# Designing a minibinder against an ImmA/IrrE family metallo-endopeptidase

The target is an ImmA/IrrE family metallo-endopeptidase from Zhihengliuella, possibly a single domain of the protein.

Target sequence: MLVKEAAKLDAEQVLNTYWDGNFPVDVNGIAKKMGVEVFDSILASDISGYIVKRPGEPAEIHVATDHVPTRKRFTVAHELGHFVERTTRAGDDDFGYVEKRGGKRTLQEFYADEFAGHVLMPQKDVDKMGREGKKPFEMAKAFGVSLDAMMVRLRRLHADA

Starting binder sequence: MSEEEKRAAIRSGRAMARALASLDPESSEWESLFRSLIILFSRVSGLSPEVRRELVRIIEATEADAERRLAAR

Co-folded model of the target and the binder:
Amino acid sequence: MLVKEAAKLDAEQVLNTYWDGNFPVDVNGIAKKMGVEVFDSILASDISGYIVKRPGEPAEIHVATDHVPTRKRFTVAHELGHFVERTTRAGDDDFGYVEKRGGKRTLQEFYADEFAGHVLMPQKDVDKMGREGKKPFEMAKAFGVSLDAMMVRLRRLHADA
Amino acid sequence: MSEEEKRAAIRSGRAMARALASLDPESSEWESLFRSLIILFSRVSGLSPEVRRELVRIIEATEADAERRLAAR
Repeated sequence: MLVKEAAKLDAEQVLNTYWDGNFPVDVNGIAKKMGVEVFDSILASDISGYIVKRPGEPAEIHVATDHVPTRKRFTVAHELGHFVERTTRAGDDDFGYVEKRGGKRTLQEFYADEFAGHVLMPQKDVDKMGREGKKPFEMAKAFGVSLDAMMVRLRRLHADA
Repeated sequence: MSEEEKRAAIRSGRAMARALASLDPESSEWESLFRSLIILFSRVSGLSPEVRRELVRIIEATEADAERRLAAR
């Protein structure tokens, strides 16, 4: 199975299980339902966030306190992707990931980005808004994501069609 | 510092230390996250002796762990 297909299936399962159906997607609420704690934290300027999980303890997501709400939302969704990949597919309860500028471009980072896109901007709702004639800026506002993130999502969805 | 603020600072320091223990000490990720821990210390160490003492302990333990792992290579 391709990594992008796994991220899509896992994101859909998370949404089906934990999401209340409202936009912007409440990723902090979803994380809480999954037993993952989310904190705003003082971080070096090149770090957007990190996740840590130790055996016998809840996972913790920490996001840069000075980032704007759309960026924080994406960071939480991205870290939740790491949590899902590690716990559901790898069976790992002892891990850490740091999101920094110039960081490694691993398959795990690719999975986490794909997962975040599917969680925050579900394909069914992107398609519906497209049929309604909404422009990318209008979609980004409705989903609570940056215009850049919305444009990446739209390009990837069109490339798959 | 309120008691809530003290607990938050200490929690953040402990979480960073746990994450640093999972990272390669020679990686840029380790270096950047360790810098975040030092930034936290710089911001709060003058505000509470309790927080200062605990963050010093955390920083020293983090450095010792990195040294042990590098020495084992």

Every structure and outcome described here comes from computation, and none from measurement.

## 1. R11M and A19V

The first variant carries two mutations in the binder's first helix. R11 rests against target F39, and A19 lies against target Y50 and V52. The predicted result is a large loss for binding, so the starting sequence remains the working design.

The variant cannot be placed on the target with confidence. Methionine removes a positive charge, and valine brings a branch close to the backbone, which helices tolerate poorly. Either could be responsible.

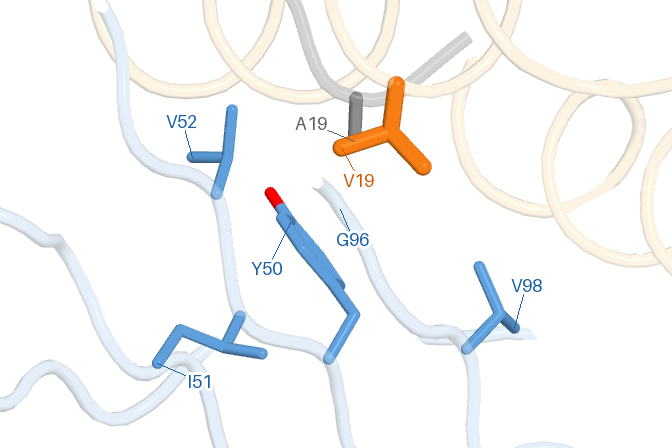
A19V beside target Y50, V52 and V98, with the old side chain in gray, the new one in orange and target residues in blue. These views use one predicted model apiece and draw its polar contacts as dashes; the text goes by what most predictions agree on, which may be fewer bonds.

## 2. S12Y and S32I

Binder S12, in helix 1, only grazes target S41, Y50 and H62. S32, in helix 2, hydrogen-bonds to target D46 and touches I47 and K100. Together, the mutations push predicted binding sharply downward, and both are discarded.

No reliable complex emerges. Tyrosine may be too bulky, and isoleucine has no hydroxyl to offer the aspartate, but their effects cannot be separated here.

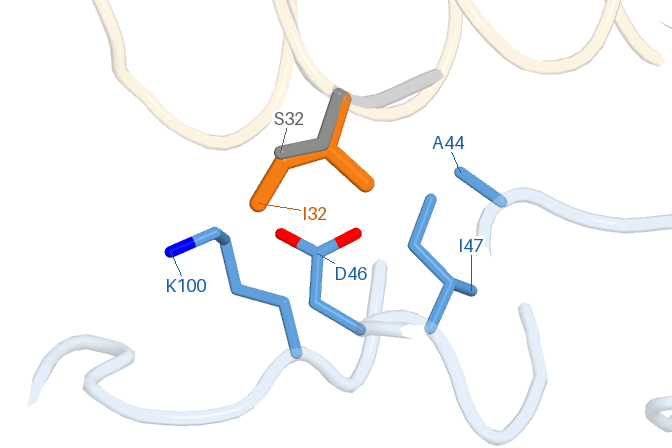
S32I near target D46, I47 and K100, with the variant overlaid on the earlier design's position.

## 3. A15M

The methyl group of binder A15, in helix 1, sits against the rings of target Y50 and H62. A15M greatly weakens predicted binding, and alanine stays.

The binder's position on the target becomes uncertain. Although methionine often suits aromatic neighbors, the helix probably approaches these rings too closely to accommodate a long side chain.

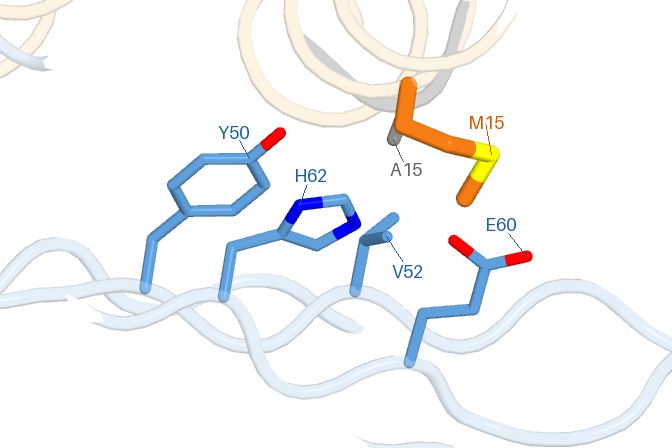
A15M among target Y50, V52, E60 and H62.

## 4. S32T

This variant adds a methyl group to binder S32, the hydrogen-bond partner of target D46. Bearing threonine, the binder is expected to bind much less strongly, so the working design keeps serine.

T32 still touches target I47 and K100, but its hydrogen bond goes to K100 instead of D46. Binder L40 gains contact with target I42, while A15 loses target Y50, and S28 and E29 lose target K100. The extra methyl seems to shift how the binder sits, which suggests that having a hydroxyl is not enough.

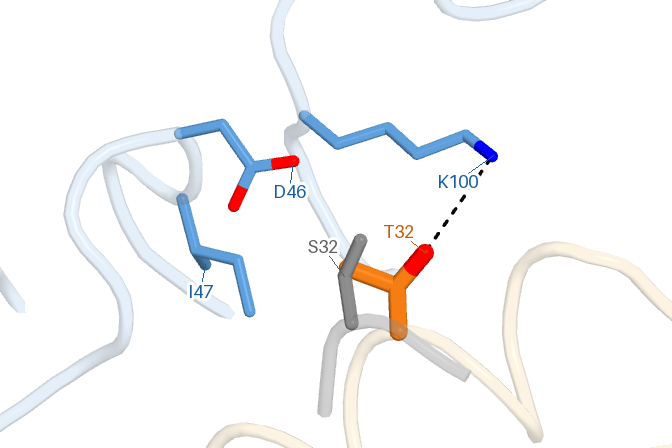
S32T with target D46, I47 and K100.

## 5. R11A and S28T

Binder R11 leans on target F39, and S28, in helix 2, touches target K100. Versus the working design, the double variant is predicted to be a far weaker binder, and it is dropped.

It has no dependable bound arrangement. Alanine probably cannot reach the phenylalanine ring, although the branching of threonine could also disturb helix 2. Both unsuccessful pairs that alter R11 include a second mutation, so the arginine's role remains unproven.

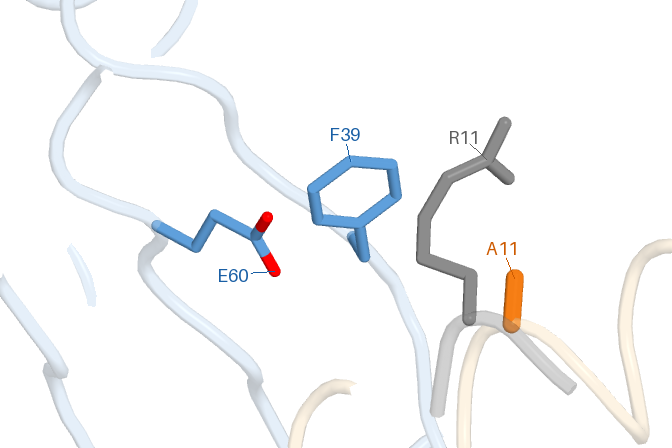
R11A near target F39 and E60.

## 6. R18S

Binder R18, in helix 1, forms salt bridges with target E57 and E60 and lies alongside target R54. Where R18S is made, predicted affinity climbs, and this variant becomes the working design.

S18 keeps the contact with R54 but gives up the salt bridges, so the contacts alone do not explain the gain. Exposed salt bridges often contribute little, and removing a positive charge beside the target's arginine may relieve repulsion.

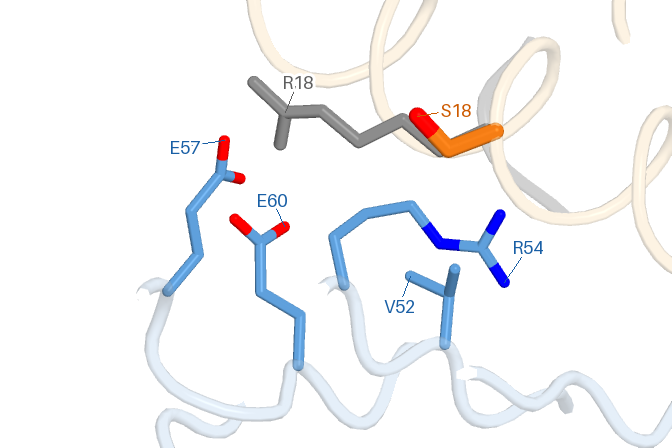
R18S with target R54, E57 and E60.

## 7. A19L

Binder A19 meets target Y50 and V52 with only a methyl group. A19L is a gain for computed binding and joins R18S in the working design.

Leucine keeps those partners and extends to target G96 and V98, while binder L23 and L33 lose their contact with V98. The contact between binder S18 and target R54 becomes a backbone hydrogen bond. Leucine probably fills a hydrophobic patch on the target's strands that alanine leaves partly empty. Lack of room is therefore an unlikely explanation for variant 1, though valine's shape may still be unsuitable.

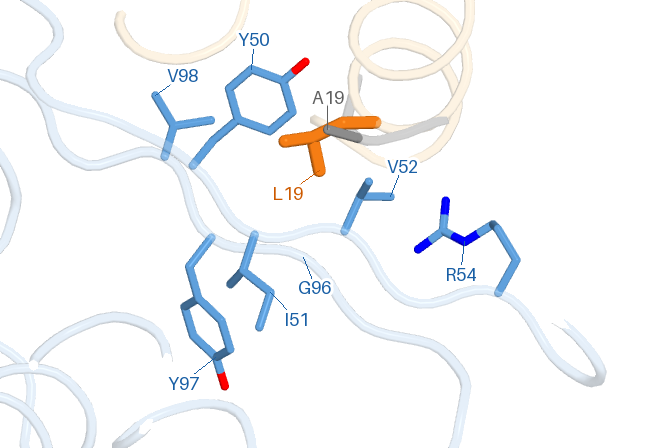
A19L against target Y50, V52, G96 and V98.

## 8. S32L

Here leucine replaces binder S32, which hydrogen-bonds to target D46 and lies against I47 and K100. The mutation drives predicted binding steeply downward and is not kept.

L32 touches the same target residues but cannot make the hydrogen bond, leaving a nonpolar group against a charged carboxylate. Threonine also loses this bond, and isoleucine cannot form it. The likely requirement is a small side chain that can direct a hydroxyl toward D46.

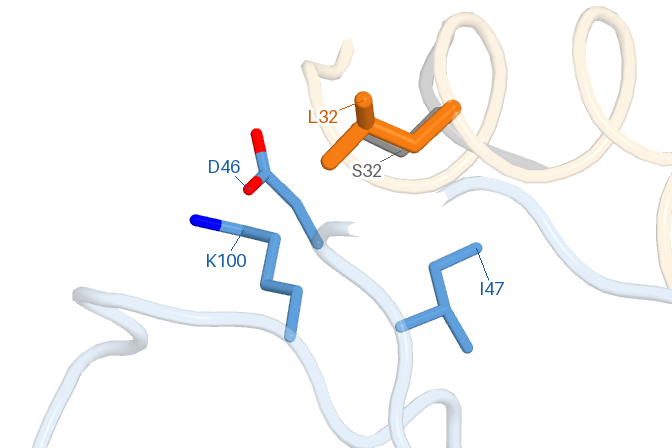
S32L beside target D46, I47 and K100.

## 9. M16A and S22L

Both mutations lie in helix 1. Binder M16 rests on target Y50, and S22 now only brushes target R54. The pair strengthens predicted binding, and both enter the working design.

A16 hydrogen-bonds to Y50 through its backbone, and L22 reaches across target R54, D94 and F95. Binder S12 gains a hydrogen bond to target S41, while S28 slips away from target K100. Leucine may bury more surface, and alanine may let the helix settle closer, but neither can be credited alone.

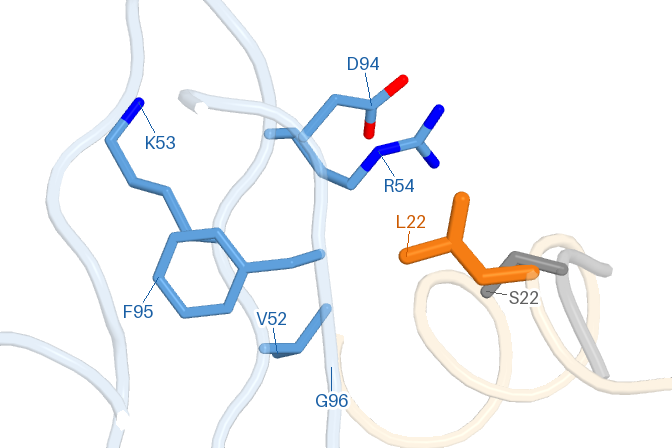
S22L with target R54, D94 and F95.

## 10. A15G

This mutation removes the methyl group that binder A15 presents to target Y50 and H62. With glycine, the binder is expected to hold the target much less strongly, and the working design is unchanged.

The complex can no longer be modelled confidently. Glycine probably leaves a gap against the rings and makes helix 1 more flexible. Taken with A15M, this suggests that the site needs filling but has little spare room.

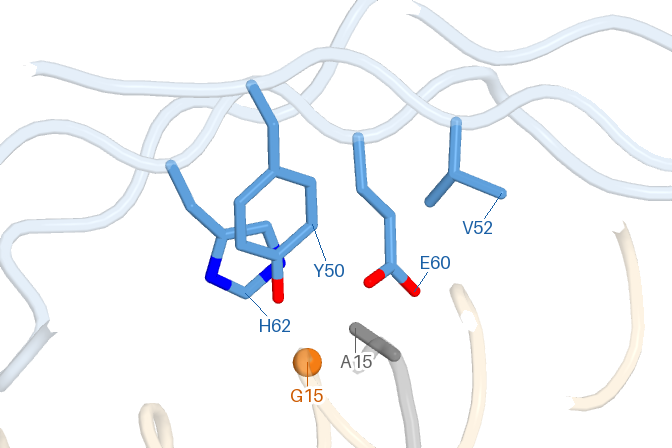
A15G near target Y50 and H62.

## 11. A15V

Valine modestly enlarges binder A15 where it meets target Y50 and H62. Compared with the working design, this variant is predicted to be the weaker binder, though the loss is smaller than with methionine or glycine. Alanine is retained.

V15 keeps the ring contacts and adds target E60, but the hydrogen bond from binder S12 to target S41 disappears. The branched side chain may nudge the helix out of place. An added contact need not mean a better fit.

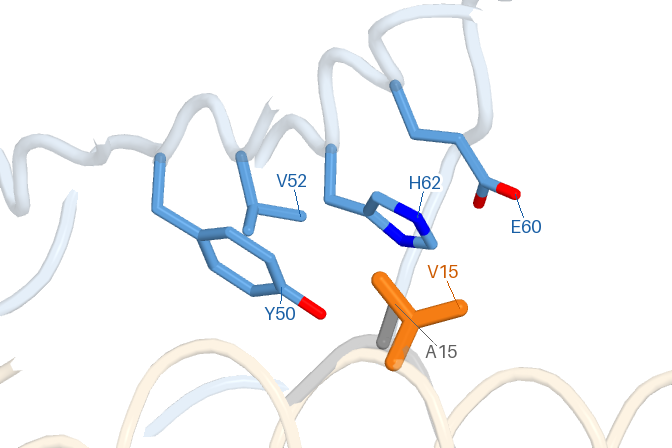
A15V with target Y50, E60 and H62.

## 12. R11P

Binder R11, which lies against target F39, is now changed on its own. With proline in its place, computed affinity slips, so arginine stays.

P11 loses F39 and only skims target E60, while binder S28 regains target K100. The result is consistent with a useful contact between arginine and the aromatic ring. However, proline also interrupts a helix's backbone hydrogen bonding, which could account for some of the loss.

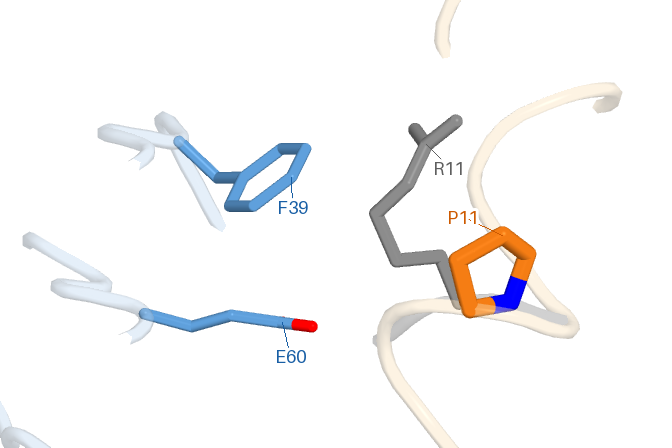
R11P near target F39 and E60.

## 13. L19D

Binder L19 covers target Y50, V52, G96 and V98. Replacing it with aspartate is a large loss for predicted binding, and leucine remains.

No trustworthy binding position is found. Burying a carboxylate against this largely nonpolar patch would strip away its water without supplying an opposite charge. This supports the inference that leucine helps through hydrophobic packing.

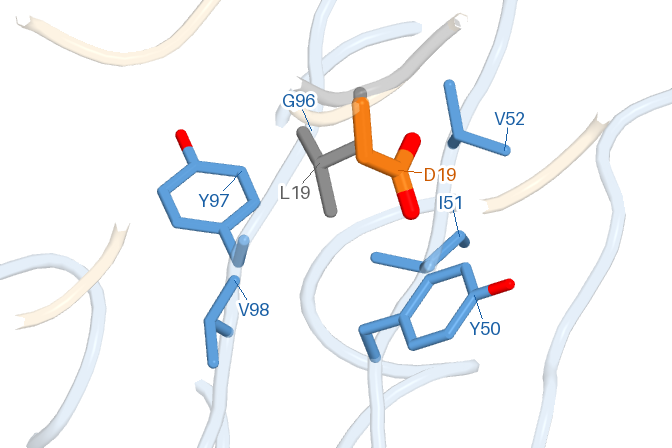
L19D near target Y50, V52, G96 and V98, with the variant superimposed on the earlier design's position.

## 14. S28A

In the working design, binder S28 makes only glancing contact with target K100. S28A moves predicted binding in neither direction to any real extent, and it is not adopted.

A28 rests against the lysine, but the contact brings no clear benefit. The serine hydroxyl appears dispensable here, unlike the one at binder position 32.

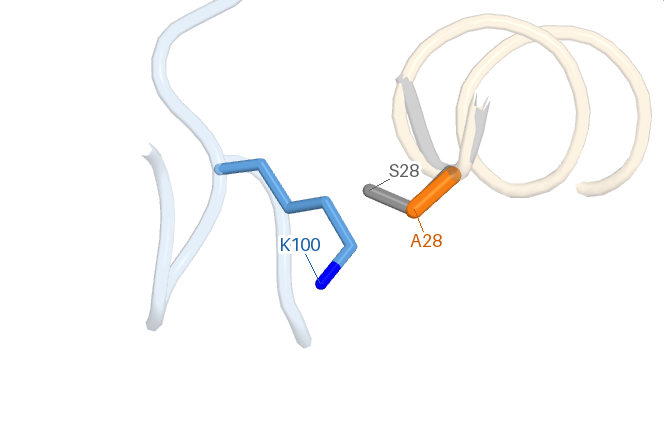
S28A beside target K100.

## 15. S28E

This variant places a negative charge at binder S28, on the fringe of target K100. S28E leaves predicted binding essentially unchanged, and the working design keeps serine.

E28 touches the lysine and forms a salt bridge with it. The attraction is probably offset by the cost of desolvating and ordering two flexible side chains. As with R18S, salt bridges prove a poor guide to the outcome.

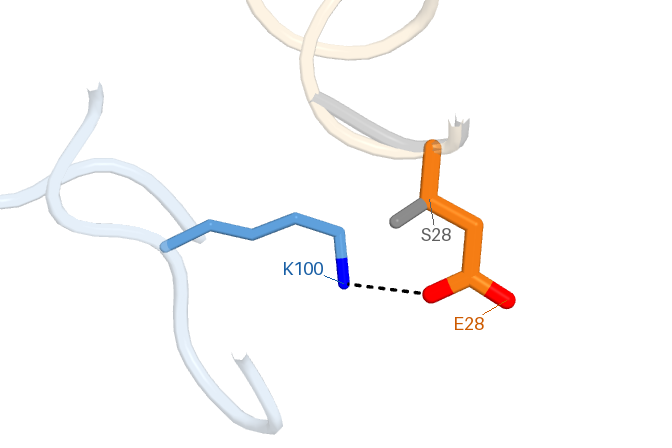
S28E with target K100.

## 16. S12A and L40A

Binder S12 hydrogen-bonds to target S41, while L40, in helix 2, has marginal contact with target I42. Bearing both alanines, the binder is predicted to bind far less strongly, and neither mutation is carried forward.

Neither alanine keeps a stable contact with the target. Binder R35 also loses target A44, and R43 loses target I42, suggesting that helix 2 shifts along this loop. The missing hydrogen bond may matter, or L40 may support the binder's own fold, but the pair leaves this unresolved.

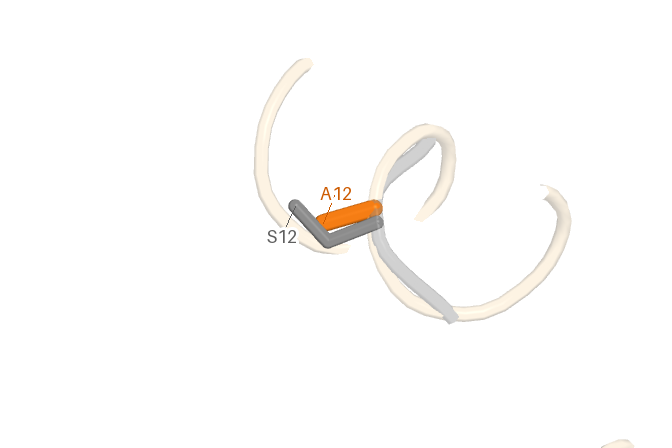
S12A, with the old binder overlaid on the new position and no target residue near enough to draw.

## 17. L47Q

Binder L47, in helix 2, has no consistent contact with the target. Versus the working design, the L47Q variant is predicted to be about an equally good binder, and leucine is left in place.

Q47 also stays clear of the target. The position apparently tolerates a polar side chain because it lies outside the interface.

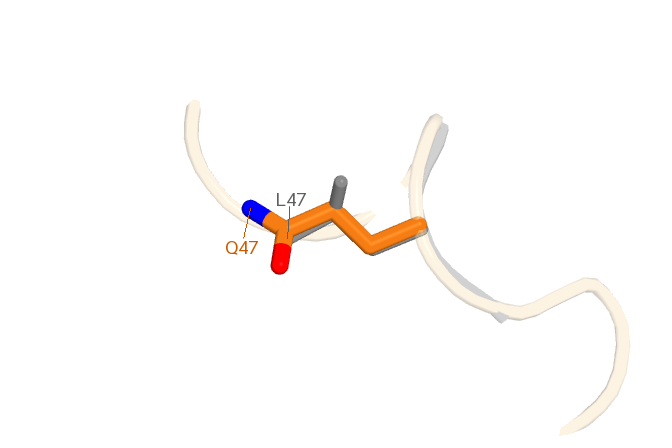
L47Q, with no target residue close enough to be shown.

## The final design and what the target wants

The best design is variant 9, which combines M16A, R18S, A19L and S22L. It is predicted to bind far better than the starting design, with a confidently modelled interface.

Final binder sequence: MSEEEKRAAIRSGRAAASLLALLDPESSEWESLFRSLIILFSRVSGLSPEVRRELVRIIEATEADAERRLAAR

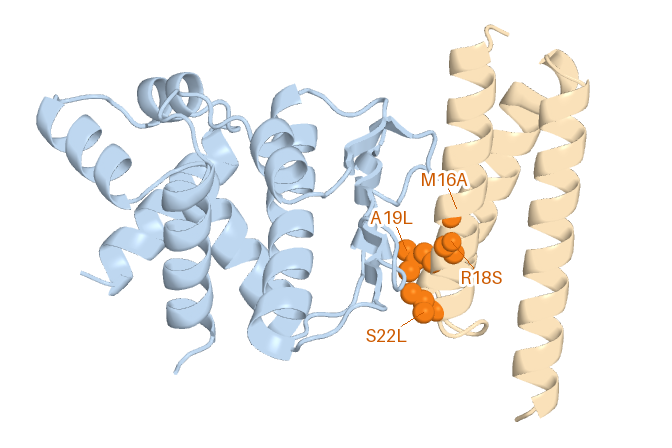
The whole final complex, with the target in pale blue, the binder in pale orange and side chains that differ from the start as orange spheres.

Along helix 1, the predictions favor side chains closely matched to the space on the target's strands. Binder position 15 suits alanine against target Y50 and H62, while position 19 suits leucine over target Y50, V52, G96 and V98. Alanine at 16 and leucine at 22 are favored as a pair, the leucine reaching target R54, D94 and F95. Serine is preferred to arginine at 18, beside target R54. Binder R11 against target F39 and S12 against target S41 seem worth keeping, on less direct evidence.

On helix 2, the predictions favor serine at binder position 32, hydrogen-bonded to target D46. Binder L33, R35, S36, I39 and R43 also line the target loop from I42 to I47, and E29 meets target V98 and K100, though none of these binder residues is tested. Binder positions 28 and 47 tolerate the single mutations tried.

The predictions disfavor enlarging or removing the methyl group at binder position 15, burying a negative charge at 19, placing proline at 11, and putting a larger side chain at 32. They reward a close hydrophobic fit and a well-placed hydrogen bond more than additional salt bridges.